Mutations in a minibinder against a Streptomyces Uma2 family endonuclease

The starting design is a 66-residue minibinder containing strands and a helix. It has no reliably defined position on its target, a Uma2 family endonuclease from an unclassified Streptomyces.

Starting design: MEIELLQISIELKNGKYSTFLVIVEVEKDGDLIQTKVEIKIPDVTKEDKKKVLQEAVNKALEEISQ

Target: MPASNAERSGPLEHQQFAVRMRNALEADARRATRDELQVEVETNVFFKPDKSSFLTPDFLVRRGLPGADAFADDTVLVGEVVSGPHNHRLDRRMYRYAEAGVPWYWQVELDPNKAWDVTAVRAYELFTVDQSGHTVKPLRPTAYVRVGEWEPGDLGIEFPEPFAMSVSWEDLAF

The predicted pose of the binder on its target:
């Protein structure tokens, strides 16, 4: 069958990076003591039980057994790898994950002009507006709020949620 | 009158007493309205972060209502 849309992952380096991120996050997820977490790449996140609506993040973390489908209700983190100018397609994807209630959104920026080095990792937390007591209410009450940003250096990424993560830049380097 | 919450951003001002600069962006009838709120770290808890974000949104909604 022909390809159905232009929302495939970007350059091959995005896929290669997603695998490195999956490997690094999987090690930390295995150390988590209470949740059975799966770290996956190029896996559809289904927004409806009948699987008619989905997006495919570059990487994700979800609850569940290996081999189970990823539904948004069980997905705790989605990640997108970017390497070009900002575009509205990325904004629409981010909005869709927020609408679905995915608690964490990560953005990884690679620079194709610097040997695909990581230039930034950004962590966003879902925020839901309390609309009580207001006469004017937003139609879209959820948004992602950037709560972490890391750039390459000696220390790497340290972050406590959705599970304790400690990722070195060496683990992510090409 | 229709209002959409478009984006909430935090800009970090790093250091031992760094501040968050919270920017809330709301669209009202085609106009963009931004509200900026500064808070001091390190004493912000997860609950205080939510409170600050809510206050920033409330301020933006109040400005729209005027």
């Amino acid at each position: 069958m022909p390809a159905s849309n232009a929302e495939r992952s970007g350059p091959l380096e995005h896929q290669q990076f997603a695998v490195r991120m999956r490997n690094a996050l999987e090690a930390d997820a295995r150390r988590a003591t209470r949740d059975e977490l799966q770290v996956e790449v190029e896996t559809n996140v289904f927004f409806k039980p009948d699987k008619s609506s989905f997006l495919t993040p570059d990487f994700l973390v979800r609850r569940g057994l290996p081999g189970a489908d990823a539904f948004a209700d069980d997905t705790v983190l989605v990640g997108e790898v970017v390497s070009g100018p900002h575009n509205h397609r990325l904004d629409r994807r981010m909005y869709r994950y927020a609408e679905a209630g995915v608690p964490w959104y990560w953005q990884v920026e690679l620079d194709p002009n610097k040997a695909w080095d990581v230039t930034a990792v950004r962590a966003y937390e879902l925020f839901t507006v309390d609309q009580s007591g207001h006469t004017v209410k937003p139609l879209r009450p959820t948004a992602y709020v950037r709560v972490g940003e890391w750039e390459p250096g000696d220390l790497g990424i340290e972050f406590p949620e959705p599970f304790a993560m400690s990722v070195s830049w060496e683990d992510l380097a090409f | 009158m229709e209002i959409e919450l478009l984006q909430i951003s935090i800009e970090l001002k790093n250091g031992k007493y760094s501040t968050f600069l919270v920017i809330v962006e709301v669209e009202k009838d085609g106009d963009l309205i931004q509200t900026k709120v500064e808070i001091k770290i390190p004493d912000v808890t997860k609950e205080d972060k939510k409170k600050v974000l809510q206050e920033a949104v409330n301020k933006a909604l109040e400005e729209i209502s005027q």

Nothing here is measured: all structures and effects on binding are computed predictions. Each candidate is made from the baseline, the best design so far, and compared with it. Mutations are always in the binder.

1. L5A trims a first-strand leucine that has no established target partner. The mutation is predicted to compromise affinity. The binder's placement stays uncertain, so contacts cannot explain the loss, and the starting design remains the baseline.

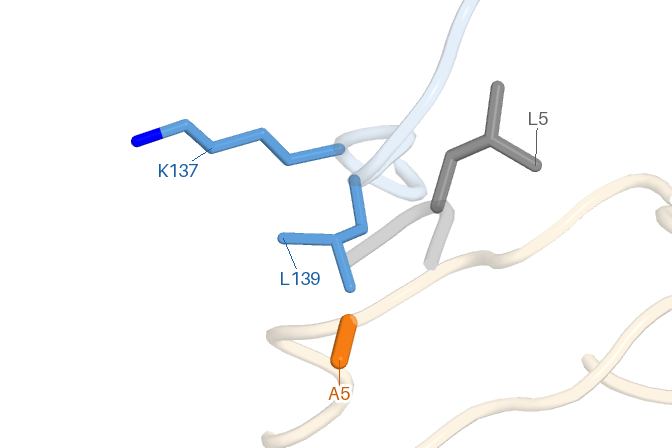
L5A near target K137 and L139, with the old binder overlaid on the new pose, the old side chain gray, the new one orange and target residues blue. Each close-up shows one of several predicted models, with close polar atoms joined by dashes; the description keeps to bonds found in a majority of the models.

2. Q7E and I8L add an acid and reshape a hydrophobic side chain in the first strand, while K46V removes a charge from the helix. None of the original residues has an assignable contact. The modelled complex binds less tightly than the baseline and remains poorly defined.

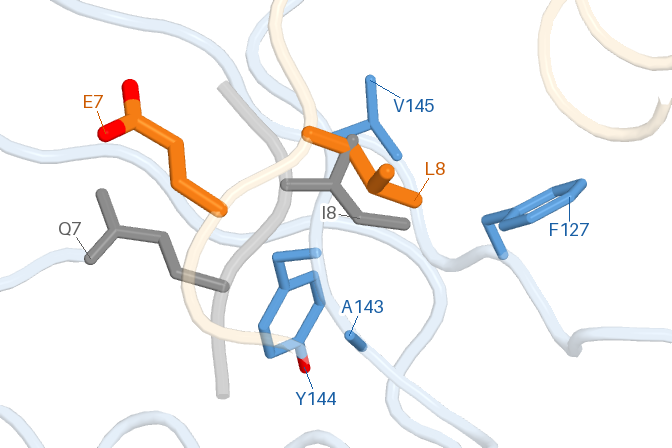
I8L and Q7E with target F127, A143, Y144 and V145.

3. I10K puts a charge in the first strand, alongside L53I and Q54K in the helix. Predicted affinity is lower than the baseline's. No clear interface emerges, although lysine could be costly if position 10 needs to be buried.

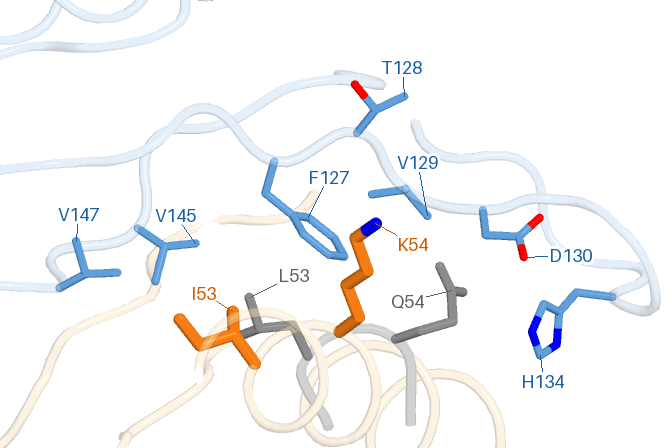
Q54K and L53I with target F127, D130, V145 and nearby residues.

4. L5G and I8T strip hydrophobic bulk from the first strand, and Q54N shortens a helix amide. After these mutations, the binder is expected to bind more loosely. Its position is unresolved; lost nonpolar surface and a more flexible strand are possible causes.

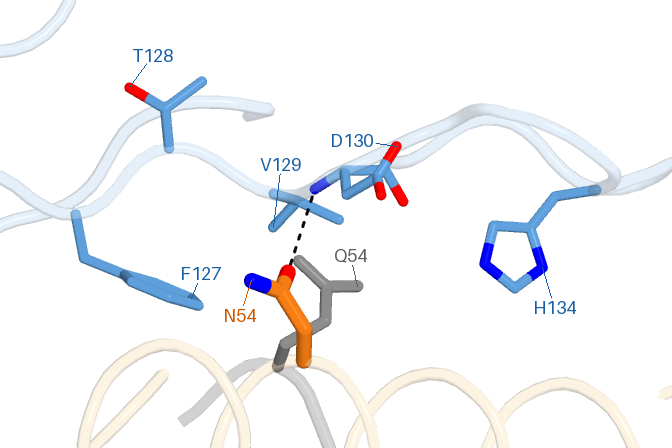
Q54N with target F127 through D130 and H134.

5. I8V shortens a strand side chain, while K49I and L53W give the helix a branched hydrophobic residue and a large ring. With these in the sequence, computed affinity falls. There is no dependable interface from which to read a cause.

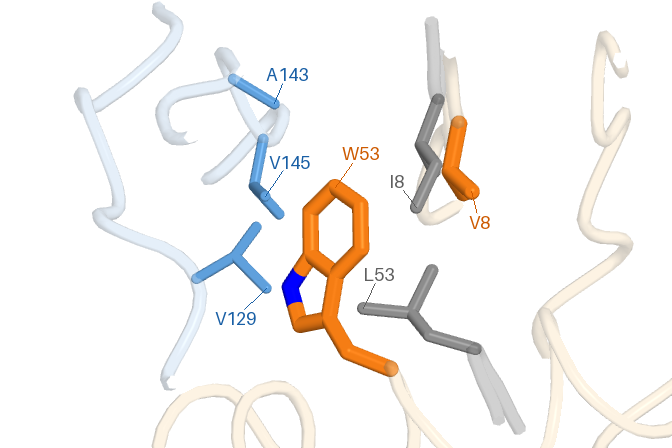
L53W and I8V near target V129, A143 and V145, with the old binder overlaid on the new pose.

6. Q54V replaces the helix glutamine, whose partners are unknown, with a small nonpolar residue. The predicted verdict is an impaired binder, still without a settled position. Valine's low helix propensity may contribute.

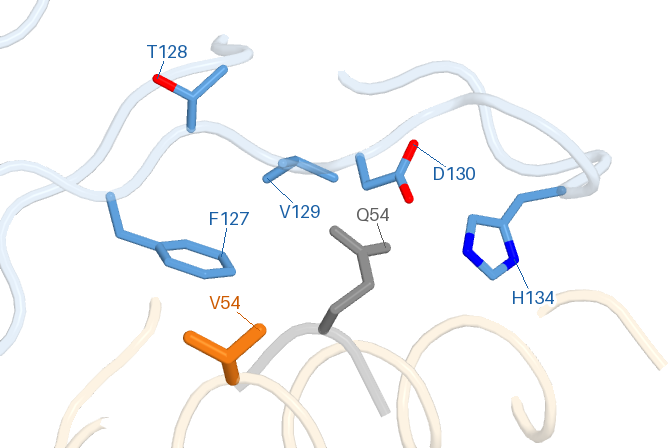
Q54V with target F127 through D130 and H134.

7. Q54M places a flexible, helix-compatible hydrophobic side chain at the same position. This mutation reduces predicted affinity and leaves the docking uncertain. Helix propensity alone therefore seems insufficient to explain the results at position 54.

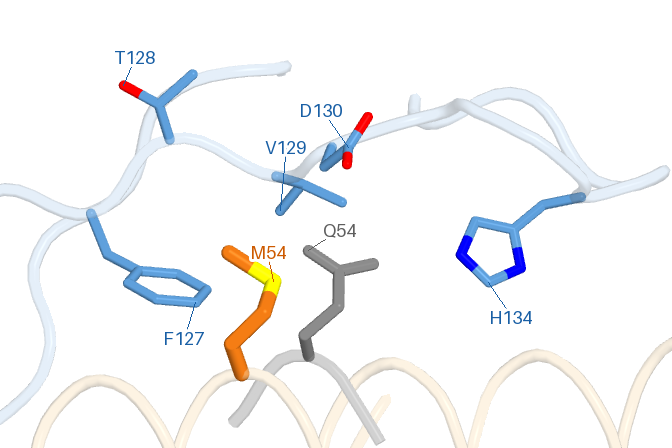
Q54M with target F127 through D130 and H134.

8. Q54K, this time alone, exchanges the neutral amide for a positive charge. The complex is predicted to be weaker than the baseline's. Valine, methionine and lysine all fall short, suggesting that glutamine's amide is useful, though no reliable contacts confirm this.

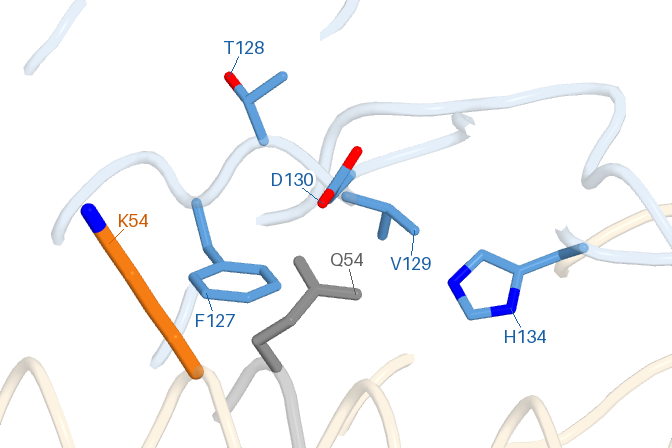
Q54K with target F127 through D130 and H134.

9. L5F and L53F turn a strand leucine and a helix leucine into aromatic residues, and K46E reverses a charge. Against the baseline, this candidate's modelled affinity is lower. Its placement is ambiguous, and the three effects cannot be separated.

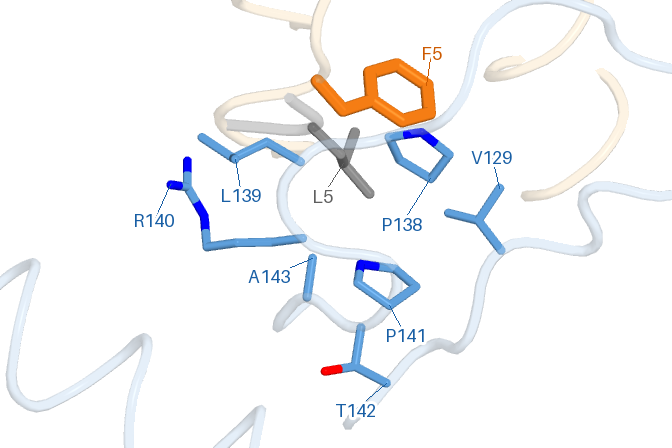
L5F with target V129 and P138 through A143.

10. I23V shortens a second-strand residue, K49E reverses a helix charge, and L53K puts a charge in place of leucine. After these changes, looser binding is predicted. Altered electrostatics could be responsible, but the interface is too uncertain to tell.

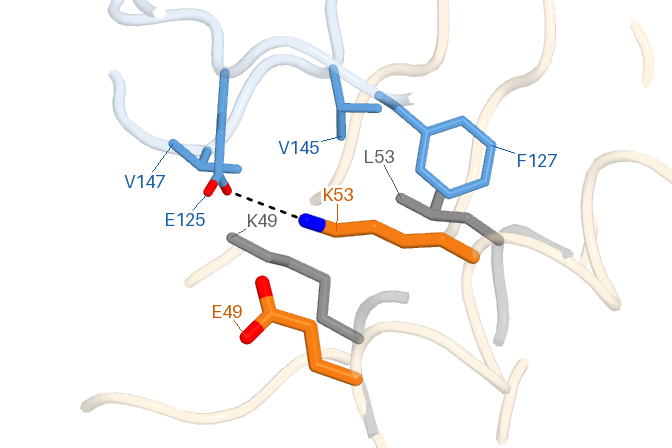
L53K and K49E with target E125, F127, V145 and V147.

11. V57S substitutes a small polar residue for a helix valine with no defined partner. Once serine is present, affinity is expected to be lower. The binder remains unplaced, but the result hints that nonpolar bulk matters here.

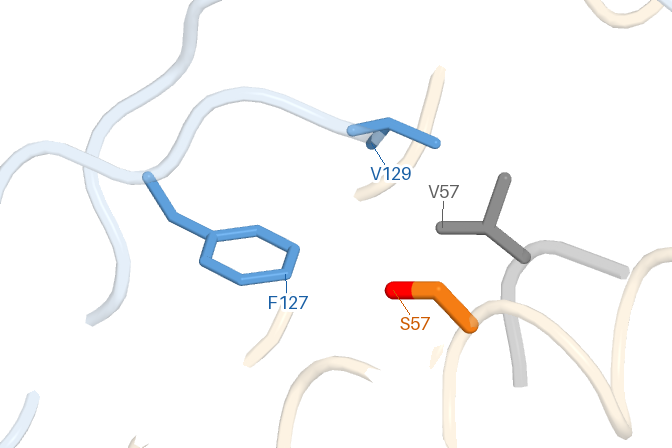
V57S with target F127 and V129.

12. I10W replaces a first-strand isoleucine with the largest aromatic side chain. The candidate is computed to be a poorer binder. Tryptophan may be too bulky, although no trustworthy pose demonstrates a clash.

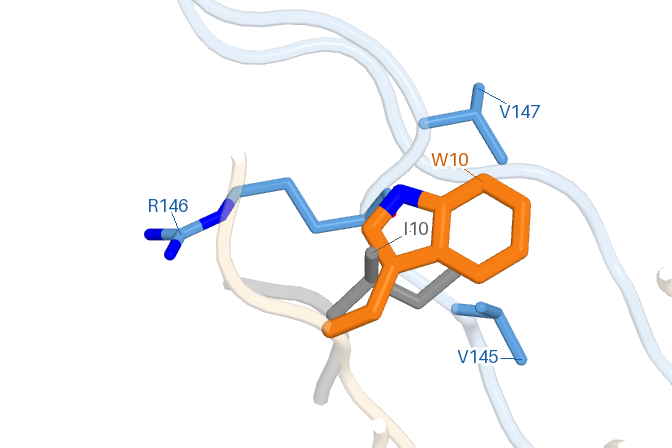
I10W with target V145, R146 and V147.

13. E4I and L5I place two isoleucines in the first strand, and N58L removes an amide from the helix. Together they diminish predicted affinity. The added hydrophobicity does not settle the binder on a site, and the cause of the loss is unclear.

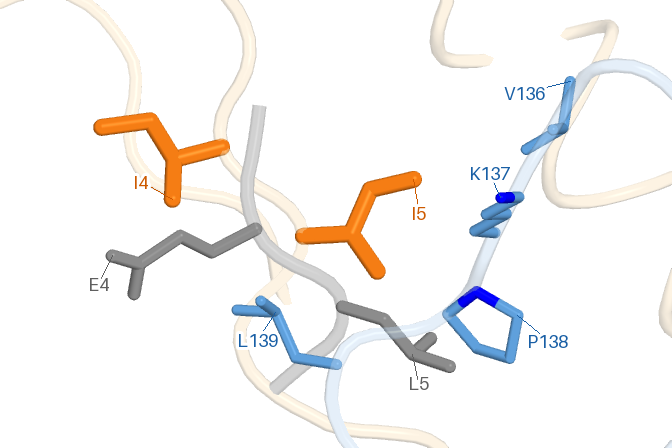
L5I and E4I near target V136 through L139, with the old binder overlaid on the new pose.

14. L61A cuts a leucine late in the helix, also without assigned contacts, down to a methyl side chain. The modelled complex holds less tightly than the baseline. Lost hydrophobic packing is plausible, though the docking stays undetermined.

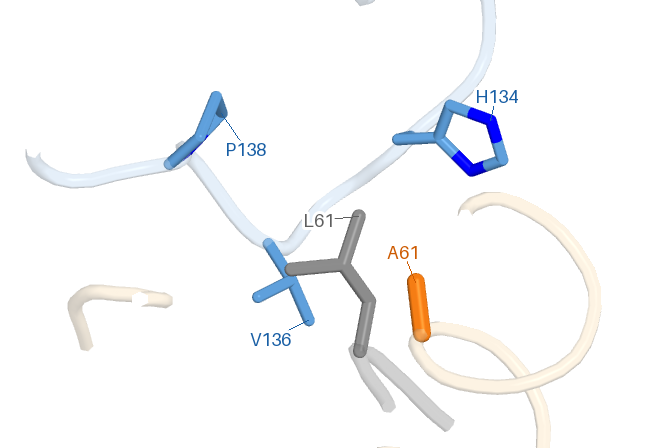
L61A with target H134, V136 and P138.

15. K46E, K49R and K50E convert three helix lysines into two acids and an arginine. Computed affinity is below the baseline's. The shift toward negative charge may be unfavorable, but no firm contacts show why. The baseline is still the starting design.

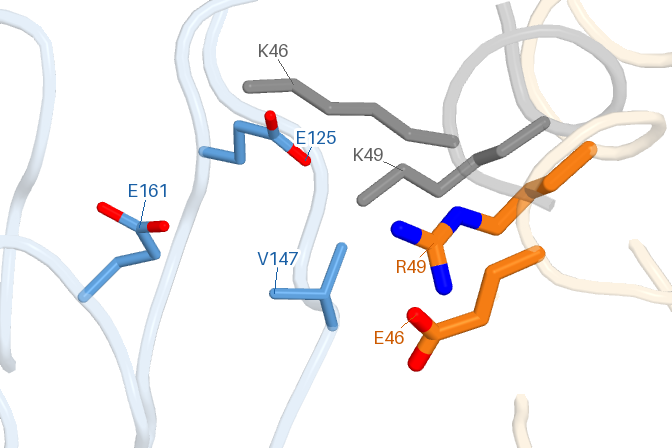
K49R and K46E with target E125, V147 and E161.

16. I8L, V26G and K46V alter the first strand, second strand and helix, respectively, at residues with no established partners. After these mutations, the binder is predicted to bind far more tightly, and all three enter the baseline. It now adopts a defined pose. Binder L8 rests against target V145 and forms a backbone hydrogen bond with target R146, as paired strands do. Binder V46 contacts target E161, while G26 makes no persistent target contact. Candidate 2 also carries I8L and K46V, so the difference lies in adding V26G, retaining Q7, or both. Glycine might act indirectly by letting the fold adjust, but the contacts do not establish this.

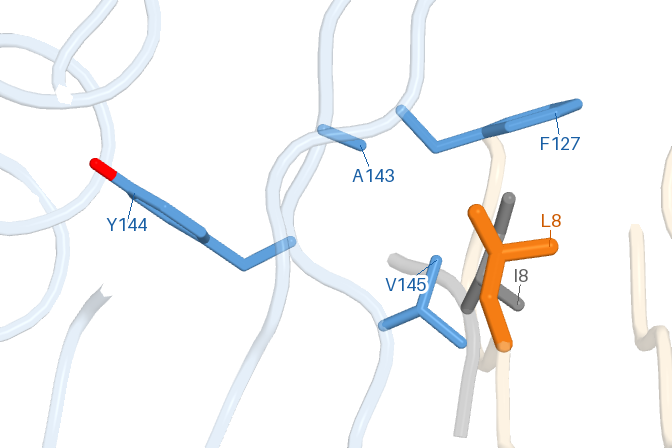
I8L with target F127, A143, Y144 and V145.

17. L61F enlarges a helix leucine that lies against target H134 and V136. Once it is in the sequence, predicted affinity is higher, and the mutation joins the baseline. F61 keeps both partners and also reaches target V129, Q131 and P138, suggesting that the ring fills the space between loop and strand more fully. Binder M1 and I3 gain backbone hydrogen bonds with target K137, and binder E62 meets target H134. In exchange, binder L5 loses target P138 and binder S65 loses target V136. Better strand pairing may thus be part of the benefit.

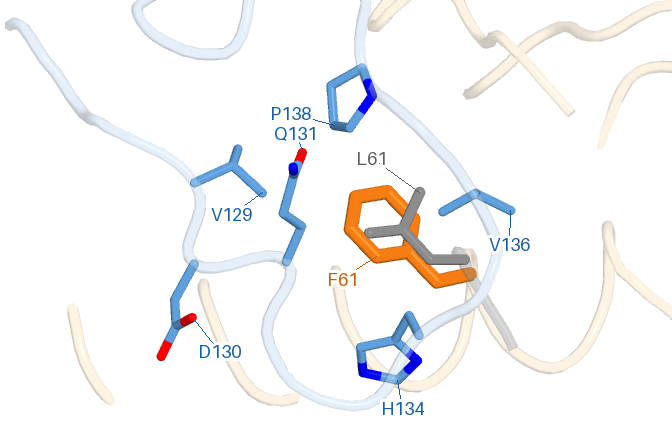
L61F with target V129, Q131, H134, V136 and P138.

18. I10V, L12A and K50E shrink two strand residues and reverse a helix charge. In the baseline, I10 touches target V145 and V147 and bonds backbone to backbone with R146, while L12 meets target F159. K50 lies against target E125 and F127, forming a salt bridge with E125 and a hydrogen bond to the L126 backbone. The predicted verdict is a greatly impaired binder, and the baseline stands. V10 retains only the backbone bond, A12 merely grazes target V147, and E50 keeps only target F127. Binder V46 and K49 also lose target E161, and binder E62 loses target H134. Reduced hydrophobic packing and repulsion from target E125 may both contribute, in unknown shares.

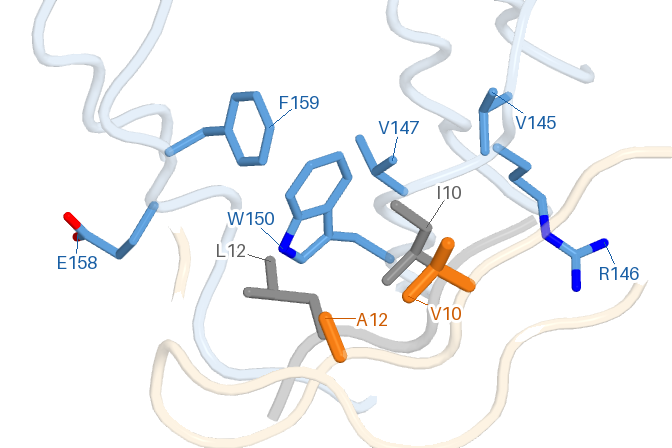
I10V and L12A with target V145 through V147, W150, E158 and F159.

19. L8I, L12F and K49R change side-chain shapes without changing charge. Beforehand, L8 contacts target V145 and the R146 backbone, L12 touches target F159, and K49 forms salt bridges with target E125 and E161. The mutations severely compromise predicted affinity and are not kept. I8 still touches target V145 but loses its backbone bond, and F12 finds no stable partner. R49 keeps the bridge to target E125 and touches V147, but gives up E161. Binder S9 and I10 also lose target R146, and I10 loses target V147. This stretch of strand appears to peel away, though no single mutation can be blamed.

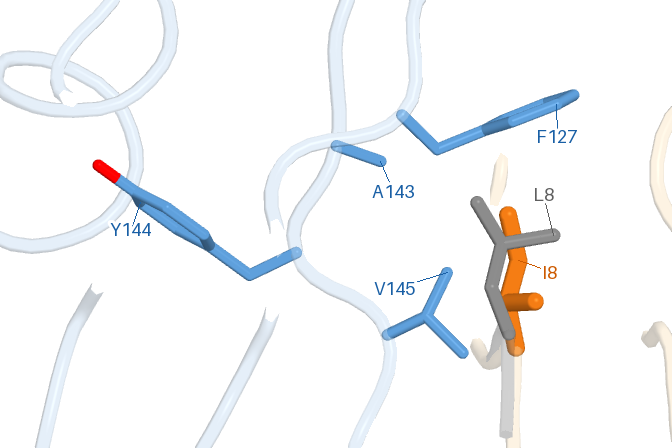
L8I with target F127, A143, Y144 and V145.

The best design overall is candidate 17, carrying I8L, V26G, K46V and L61F. It has a confidently modelled interface and is predicted to bind far better than the start.

Final design: MEIELLQLSIELKNGKYSTFLVIVEGEKDGDLIQTKVEIKIPDVTVEDKKKVLQEAVNKAFEEISQ

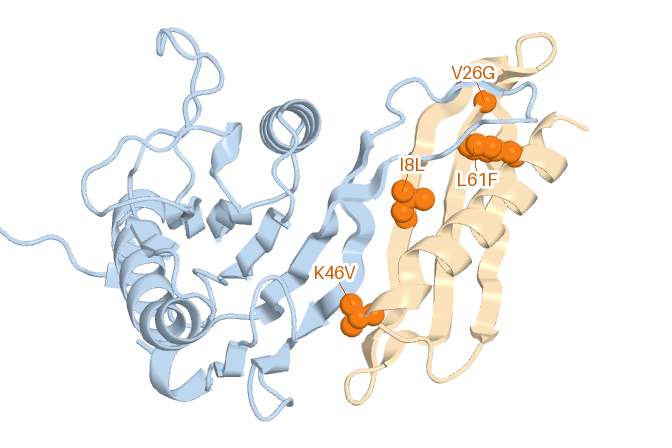
The final complex, with the target pale blue, the binder pale orange and side chains that differ from the start as orange spheres.

The predictions favor a binder whose first strand pairs with the target backbone in two places: M1 and I3 along target K137 to L139, and L8 and I10 at target R146. Aliphatic side chains support this pairing, with binder L8 and I10 covering the target's V145 and V147 patch and L12 reaching target F159. Binder E4 adds a salt bridge to target R140.

On the helix, the favored design has lysines at 49 and 50 facing the acidic patch of target E125 and E161. Nonpolar L53 covers target F127 and V145, V57 meets target V129, and Q54 hydrogen bonds to the target D130 backbone. The clearest individual gain comes from phenylalanine at 61, seated among target V129, Q131, H134, V136 and P138.

The predictions disfavor small residues at binder positions 5, 57 and 61, tryptophan at 10, and the tested replacements of Q54, although that evidence comes from designs with uncertain poses. They also disfavor combinations that make position 50 acidic, resize L12 or disrupt the backbone pairing with target R146.